# What does retinol-binding protein 5 ask of a minibinder?

A phenylalanine sits in a loop of bovine retinol-binding protein 5, offering its aromatic ring to a partner. The site on this target also includes a helix rich in leucine and isoleucine, and a more polar stretch bearing aspartate, arginine and threonine. Our binder is a 90-residue protein that meets this surface with two helices and a loop.

The target sequence: PPNLTGYYRFVSQKNLEDYLQALNVNMALRKIALLLKPDKEIDQRGNHMTVKTLSTFRNYVLEFEVGVEFEEDLRTVDGRKCQTIVTWEEEQLVCVQKGEVPNRGWRLWLEEEMLYQEVTARDAVCQCVFRKVK

The starting binder: MSRRERRARRRRIRKFLRDYVKFDSRAAADDGSASSGSGGKLTRDEIREHAREAKMFYYPPDADEDEKESFNEDYEEILEEVVEEHMAAQ

Backbone model:
Amino acid sequence: PPNLTGYYRFVSQKNLEDYLQALNVNMALRKIALLLKPDKEIDQRGNHMTVKTLSTFRNYVLEFEVGVEFEEDLRTVDGRKCQTIVTWEEEQLVCVQKGEVPNRGWRLWLEEEMLYQEVTARDAVCQCVFRKVK
Amino acid sequence: MSRRERRARRRRIRKFLRDYVKFDSRAAADDGSASSGSGGKLTRDEIREHAREAKMFYYPPDADEDEKESFNEDYEEILEEVVEEHMAAQ
Repeated sequence: PPNLTGYYRFVSQKNLEDYLQALNVNMALRKIALLLKPDKEIDQRGNHMTVKTLSTFRNYVLEFEVGVEFEEDLRTVDGRKCQTIVTWEEEQLVCVQKGEVPNRGWRLWLEEEMLYQEVTARDAVCQCVFRKVK
Repeated sequence: MSRRERRARRRRIRKFLRDYVKFDSRAAADDGSASSGSGGKLTRDEIREHAREAKMFYYPPDADEDEKESFNEDYEEILEEVVEEHMAAQ
């Protein structure tokens, strides 16, 4: 599988507010989230991975073993918990977050210096782009 | 927690709460979600309760119980200050 280890600075997002609305996040919190422009830091050691989303107000740290289902605490995102599994599908790291919200998950993949993330919930699709800066 | 770390945490909480109260108040005015019929303005009590509920967005999930209690104390104190600041500016 690809090696995603690195530090990635926020470049852009599209439809983040729609994604948050699909999670029933209130408007004030959605507007704050649009201002955050978080960075990503990924440490990949074989099947053990840590994916950090880093911002001024808070950090979200996800640590997992690829292919092993775990309970993910998303209470600080939308008040929910999910049964989450992360796997490789070719060159993409694919996350399925099973729970109350249908079609919840994300994909991460690296193309040259750019890390792409697609985040989904219900009918909403949010696309984020980060640039590797090491 | 060091004194410097607590000061930094308090500054971050204050910025979050100021932004939240600002956006929450604007949202109420824009879409007419006036739950009290106050002409589209949130009451002091509504602002307070909404800001209290917003704590979950910022809450430190990995903290132990003592740190969570310390965070809650700071959050409530700053919340009251921000609410009064907001009301005085209206």

Every structure and every change in binding here is a computer prediction, with nothing measured at the bench. Each round mutates the current lead, the best design so far, and is judged against it. Both chains have a Phe57, so watch whose is whose.

## Asp19Leu

Is predicted binding worse or better with Asp19Leu? Far better. In the binder's first helix, Asp19 rests against target Ile32. Leucine keeps that contact and also reaches target Leu35 and Phe57. These neighbors are all hydrophobic, so the likely explanation is that a charged group, costly to strip of water, gives way to a side chain that suits them. This variant becomes the current lead.

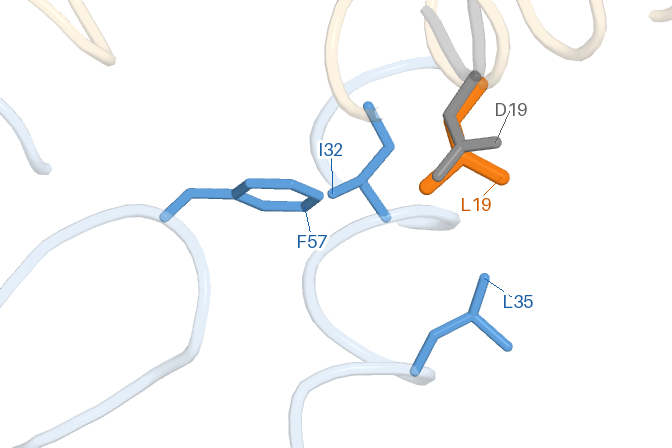
Asp19Leu beside target Ile32, Leu35 and Phe57, with the old side chain in gray, the new one in orange and target residues in blue. Each close-up shows one of several predicted models, with close polar atoms joined by dashes; the text goes by what most predictions agree on, which may be fewer bonds.

## Asp24Asn

Should we expect Asp24Asn to boost binding? No, expect a decline. Aspartate and asparagine alike only graze target Ala28 from the first helix, and the variant even gains a hydrogen bond from binder Tyr58 to the backbone of target Phe57. The mutation removes a negative charge, but the contacts do not explain the loss. Asp24 stays.

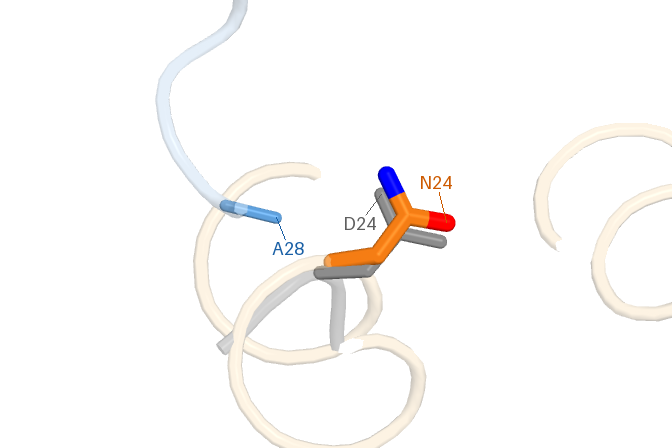
Asp24Asn next to target Ala28.

## Phe16Leu + Tyr20Gln

Does Phe16Leu + Tyr20Gln strengthen binding? No, predicted binding gets far weaker. In the lead's first helix, Phe16 lies against target Leu29, Ile32 and Phe57, while Tyr20 covers target Ala28, Leu29 and Ile32 and hydrogen-bonds to Asn26. The variant cannot be placed reliably on the target, so we have no new contacts to read. Losing both rings plausibly undermines the hydrophobic core of the interface, though we cannot divide the blame. Both rings are kept.

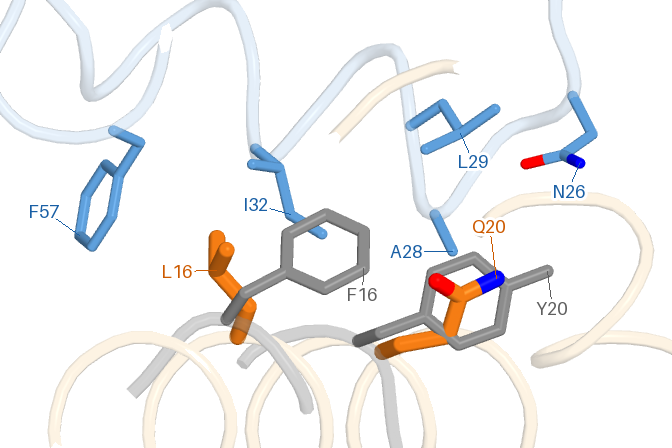
Phe16Leu + Tyr20Gln with target Asn26, Ala28, Leu29, Ile32 and Phe57.

## Phe23Ala

Will Phe23Ala let the binder engage the target more strongly? No, far less strongly, by prediction. From the first helix, binder Phe23 spreads across Ala28, Lys31, Ile32 and Leu35 of the target helix. Alanine reaches only Ala28. A methyl group presumably leaves bare much of the surface that the ring covers, and the lead keeps Phe23.

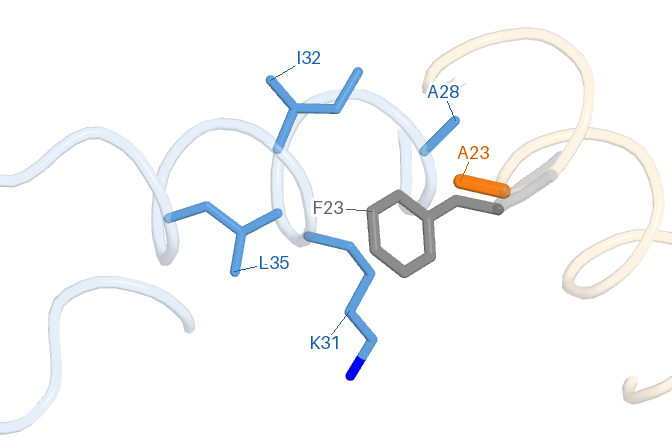
Phe23Ala facing target Ala28, Lys31, Ile32 and Leu35.

## Phe57Ile

Is modelled binding worse or better with Phe57Ile? Neither; it is about unchanged. In the current lead, the binder's Phe57, on the second helix, touches target Leu29, Thr76, Val77 and Asp78. Isoleucine retains only Thr76. The lost contacts may contribute little in this arrangement, a reminder that touching a residue need not mean gaining much from it. The lead stays as it is.

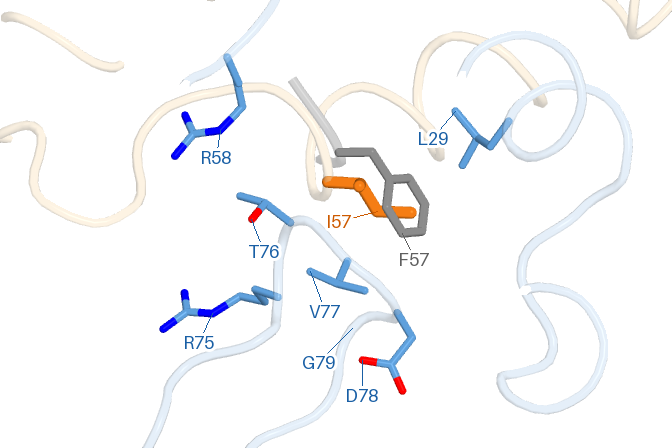
Binder Phe57Ile among target Leu29, Arg58 and the stretch from Arg75 to Gly79.

## Tyr20Ile

Should we expect a boost from Tyr20Ile? No, binding is predicted to decline. Isoleucine still meets target Leu29 and Ile32, but gives up the tyrosine's contact with Ala28 and its hydrogen bond to Asn26. Elsewhere, binder Ala27 leaves target Met27, and binder Phe57 leaves target Val77 and Asp78. Tyrosine seems to suit this spot by pairing a broad ring with a polar tip, and it is retained.

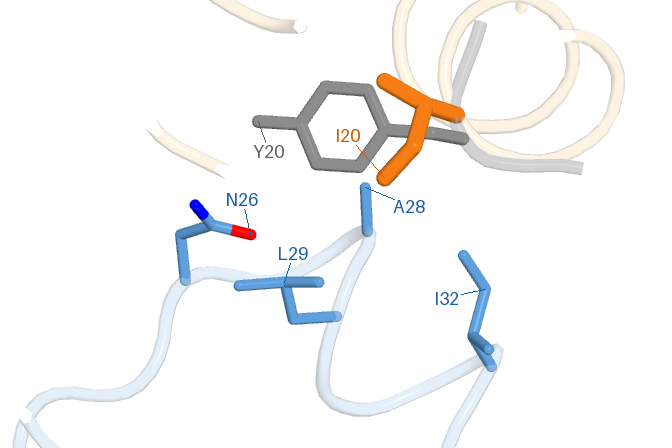
Tyr20Ile with target Asn26, Ala28, Leu29 and Ile32.

## Arg26Glu + Pro61Leu

Does Arg26Glu + Pro61Leu strengthen binding? Yes, it strengthens predicted binding. On the binder's first helix, Arg26 has no stable partner on the target, whereas glutamate just brushes target Lys31. In the binder's loop, Pro61 touches target Thr76, and leucine extends to Arg75 as well.

The second helix adjusts too. Binder Met56 meets target Arg75, binder Phe57 trades target Val77 and Asp78 for Arg58, and binder Tyr58 gains a hydrogen bond to the backbone of target Phe57. A more favorable charge near the lysine could help, as could fuller packing by the loop, but neither mutation is tested alone. Both enter the current lead.

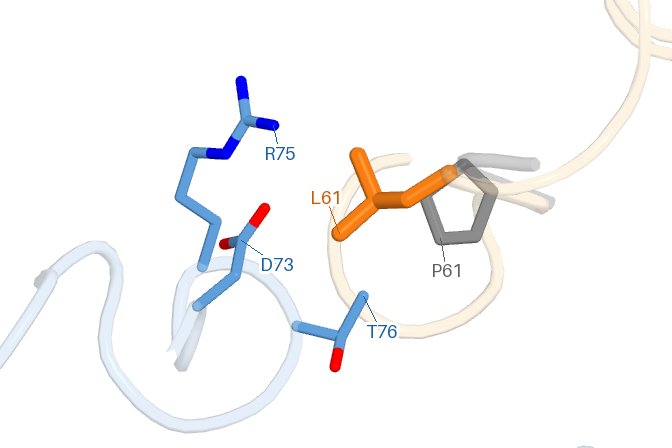
Pro61Leu beside target Asp73, Arg75 and Thr76.

## Asp30Glu

Will Asp30Glu let the binder engage more strongly? No, about as strongly in the prediction. Neither aspartate nor glutamate makes a lasting contact with the target from this first-helix position. Lengthening the side chain while keeping its charge probably changes little that the target can feel. Asp30 remains.

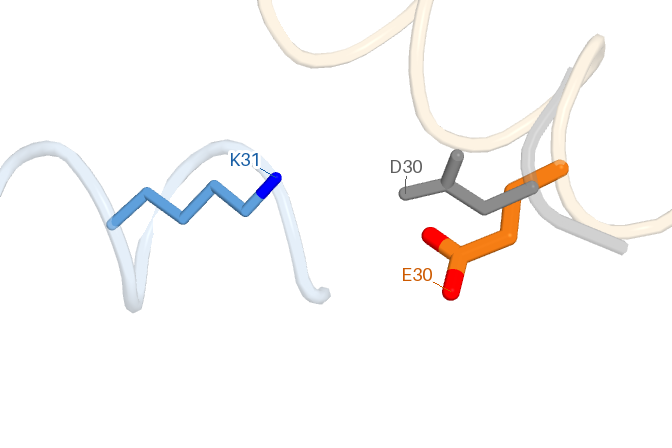
Asp30Glu shown with target Lys31.

## Phe23Ala in the lead carrying Glu26 and Leu61

Is predicted binding worse or better with Phe23Ala in this lead? Worse. Alanine touches target Ala28 and Lys31 but loses the ring's hold on Ile32 and Leu35, and binder Leu19 also parts from target Leu35. This suggests that the ring supports its neighbor's packing as well as supplying its own. The penalty is smaller than before, but Phe23 stays.

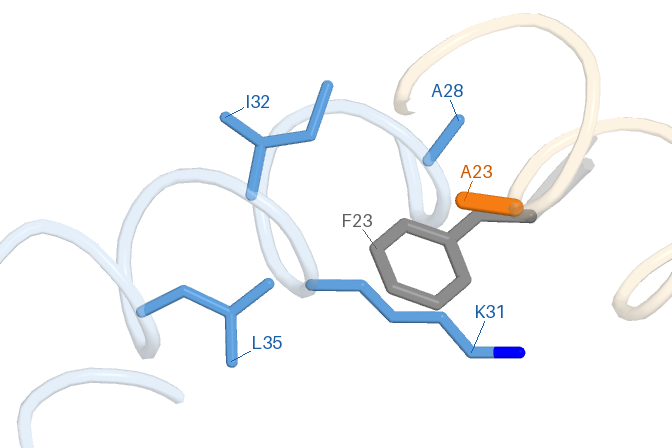
Phe23Ala against target Ala28, Lys31, Ile32 and Leu35.

## Leu61Ile

Should we expect Leu61Ile to boost binding? No, expect essentially no change. Isoleucine in the binder's loop preserves leucine's contacts with target Arg75 and Thr76 and adds Asp73. The two isomers offer similar nonpolar bulk, and bringing hydrocarbon alongside an aspartate apparently earns little. The lead keeps Leu61.

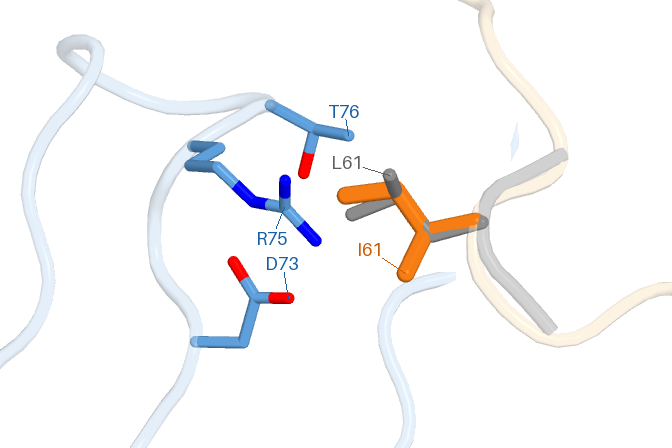
Leu61Ile with target Asp73, Arg75 and Thr76.

## Phe57Leu

Does Phe57Leu strengthen binding? No, modelled binding gets weaker. Binder Phe57 now rests on target Leu29 and Arg58. Leucine keeps Leu29 and the backbone hydrogen bond to Arg58, but its packing shifts from that arginine to target Thr76.

Why might leucine cost something when isoleucine does not? Isoleucine is tested in an earlier lead, where the ring has no packing against target Arg58 to lose. That difference may matter, although we cannot separate it from side-chain shape. The phenylalanine stays.

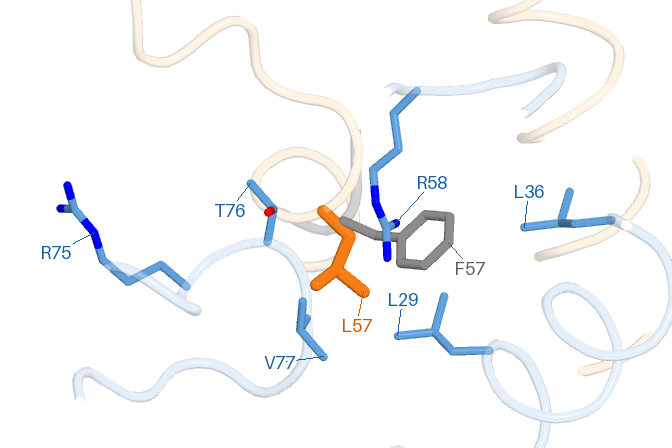
Binder Phe57Leu among target Leu29, Leu36, Arg58, Arg75, Thr76 and Val77.

## Phe23Glu

Will Phe23Glu let the binder engage the target more strongly? No, it is predicted to engage less strongly. Glutamate touches target Ala28 and Lys31 and forms a salt bridge with the lysine, but lacks the ring's contacts with Ile32 and Leu35. An ion pair competing with water seems a poor exchange for that hydrophobic coverage. The mutation is dropped.

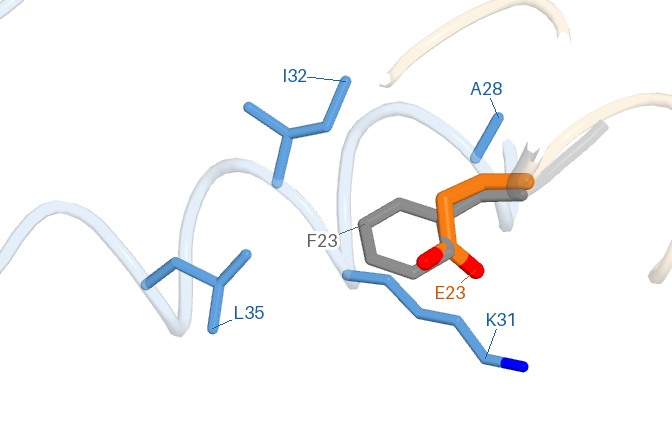
Phe23Glu facing target Ala28, Lys31, Ile32 and Leu35.

## Tyr58Ile

Is computed binding worse or better with Tyr58Ile? Better. On the binder's second helix, Tyr58 leans on target Phe57 and hydrogen-bonds to its backbone. Isoleucine keeps the packing without the bond, while next door the binder's own Phe57 gains target Ile32 and Leu36. A smaller side chain may let that neighboring ring settle against the target helix, more than repaying the lost bond. Ile58 joins the current lead.

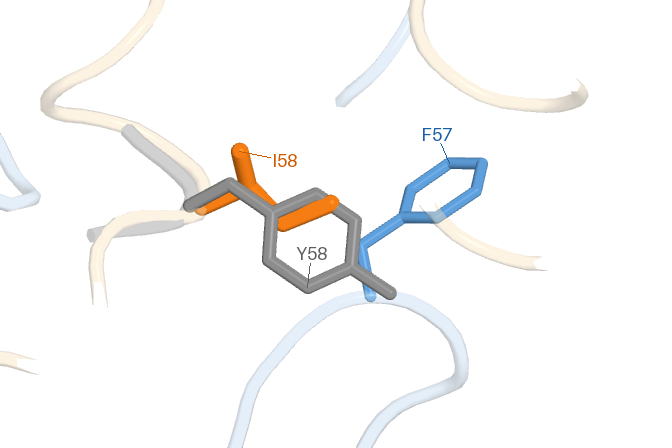
Tyr58Ile beside target Phe57.

## Ala54Leu

Should we expect Ala54Leu to boost binding? No, a decline is predicted. Ala54, on the binder's second helix, only skims target Leu29, while leucine presses on both Leu29 and Asn26. In turn, binder Tyr20 loses its hydrogen bond to target Asn26 and its contact with Leu29, and binder Phe57 loses target Ile32. The extra bulk appears to crowd out useful neighbors, so Ala54 is kept.

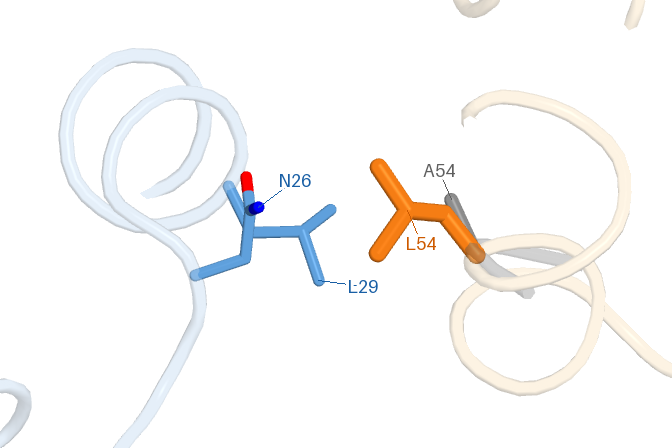
Ala54Leu with target Asn26 and Leu29.

## Phe23Ala + Met56Arg

Does Phe23Ala + Met56Arg strengthen binding? No, predicted binding weakens. Alanine again keeps target Ala28 and Lys31 while losing Ile32 and Leu35. On the second helix, Met56 touches target Arg75 and Thr76, and arginine retains only Arg75, a like charge. Binder Glu26 gains a salt bridge to target Lys31, but binder Tyr20 loses its bond to target Asn26. Since Phe23Ala is unfavorable alone in earlier leads, we cannot tell what Met56Arg contributes. Neither is carried forward.

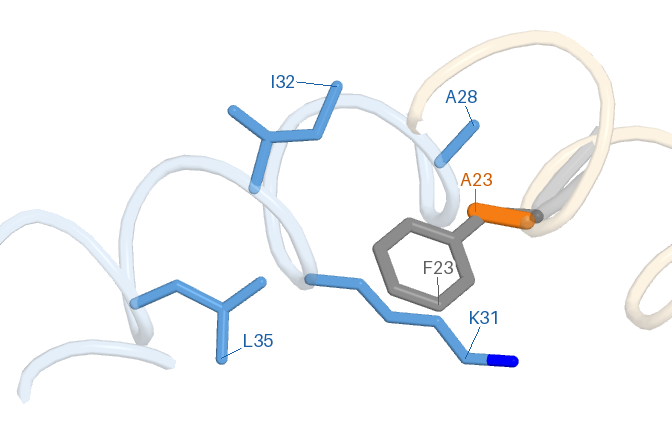
Phe23Ala alongside target Ala28, Lys31, Ile32 and Leu35.

## Lys15Arg

Will Lys15Arg give the binder a stronger hold? No, the modelled hold is about as strong. From the first helix, both lysine and arginine lie against target Phe57. Each has a long chain ending in a positive charge, so they probably serve that ring in much the same way. Lys15 remains.

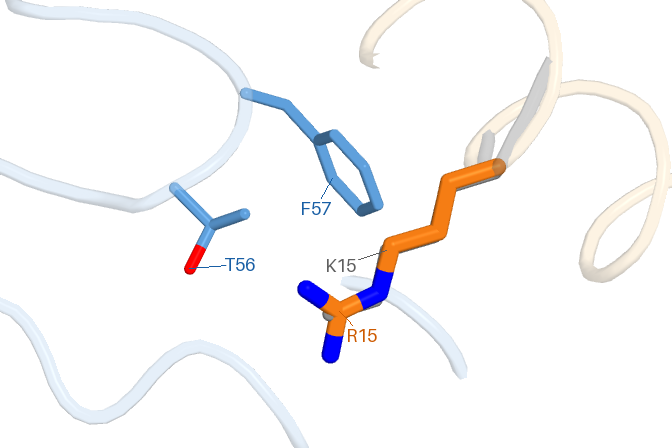
Lys15Arg near target Thr56 and Phe57.

## Ile58Val

Is predicted binding worse or better with Ile58Val? Neither; it hardly moves. Binder Ile58 sits against target Phe57, and valine, one carbon shorter, makes only glancing contact. This fits the idea that replacing tyrosine helps mainly by making room, with direct packing here mattering less. The lead keeps Ile58.

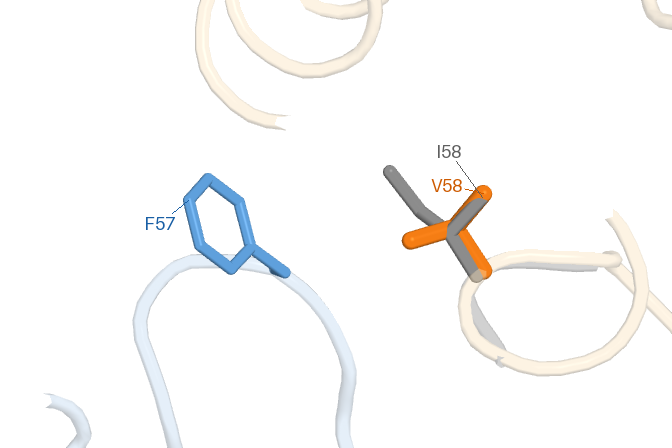
Ile58Val next to target Phe57.

## Phe57Trp

Should we expect Phe57Trp to boost binding? No, expect about the same. Tryptophan preserves the binder phenylalanine's contacts with target Leu29, Ile32, Leu36 and Arg58, including the backbone hydrogen bond, and adds target Ala33 and Phe57. There is evidently room for a larger ring, though the contacts do not explain why it brings no gain. The lead is unchanged.

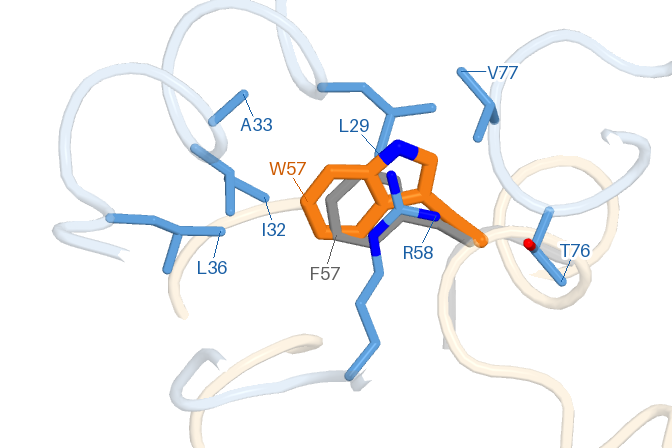
Binder Phe57Trp among target Leu29, Ile32, Ala33, Leu36, Arg58, Thr76 and Val77.

## Phe23Tyr + Leu61Phe

Does Phe23Tyr + Leu61Phe strengthen binding? No, predicted binding stays about the same. Tyrosine covers target Ala28, Lys31, Ile32 and Leu35 just as Phe23 does, and the new loop phenylalanine meets target Arg75 and Thr76 as Leu61 does. Binder Met56 moves from that pair to target Asp78. Both mutations look tolerated, although opposing effects could be cancelling. Neither is adopted.

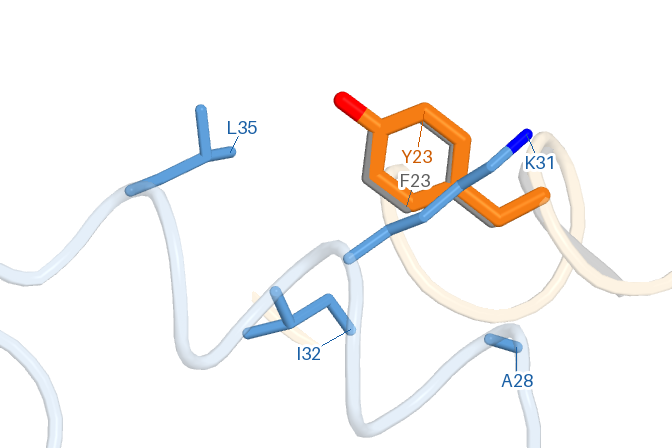
Phe23Tyr facing target Ala28, Lys31, Ile32 and Leu35.

## Asp19Leu + Arg26Glu + Tyr58Ile + Pro61Leu

Which design ranks highest overall? The lead carrying these four mutations does. Its predicted binding is far better than that of the starting binder, and its interface is modelled with confidence.

Its sequence: MSRRERRARRRRIRKFLRLYVKFDSEAAADDGSASSGSGGKLTRDEIREHAREAKMFIYPLDADEDEKESFNEDYEEILEEVVEEHMAAQ

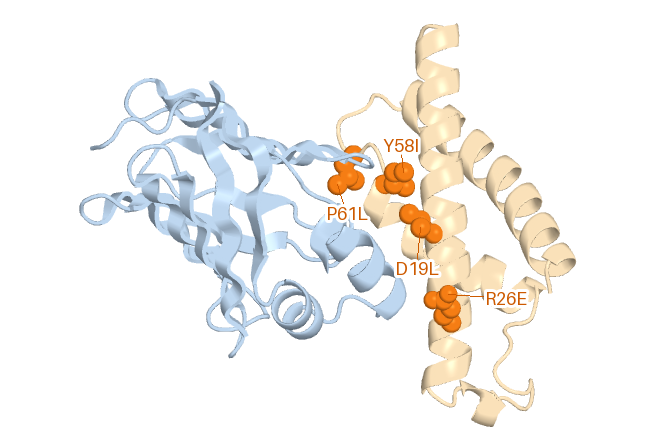
The whole final complex, with the target in pale blue, the binder in pale orange and the side chains that differ from the start as orange spheres.

So what does this target want? The predictions favor hydrophobic coverage of its helix, around Leu29, Ile32 and Leu35, and of its loop residue Phe57. On the binder's first helix, that means leucine at 19, an aromatic ring at 23, and tyrosine at 20, where it can also bond to target Asn26. Binder Phe16 belongs to the same cluster, though it is never tested alone, and either lysine or arginine serves at 15.

On the binder's second helix, the predictions favor a small residue at 54, phenylalanine or tryptophan at 57, and a compact isoleucine or valine at 58. Glutamate at 26 and leucine at 61 are favored as a pair, with isoleucine doing about as well at 61 against target Arg75 and Thr76.

What should a binder avoid? The predictions count against acidic side chains at 19 and 23, loss of the ring at 20 or 23, asparagine at 24, and leucine at 54 or 57. They also give no automatic reward for an added salt bridge, hydrogen bond or contact. The favored side chains cover the target's nonpolar surface while leaving their neighbors room to do the same.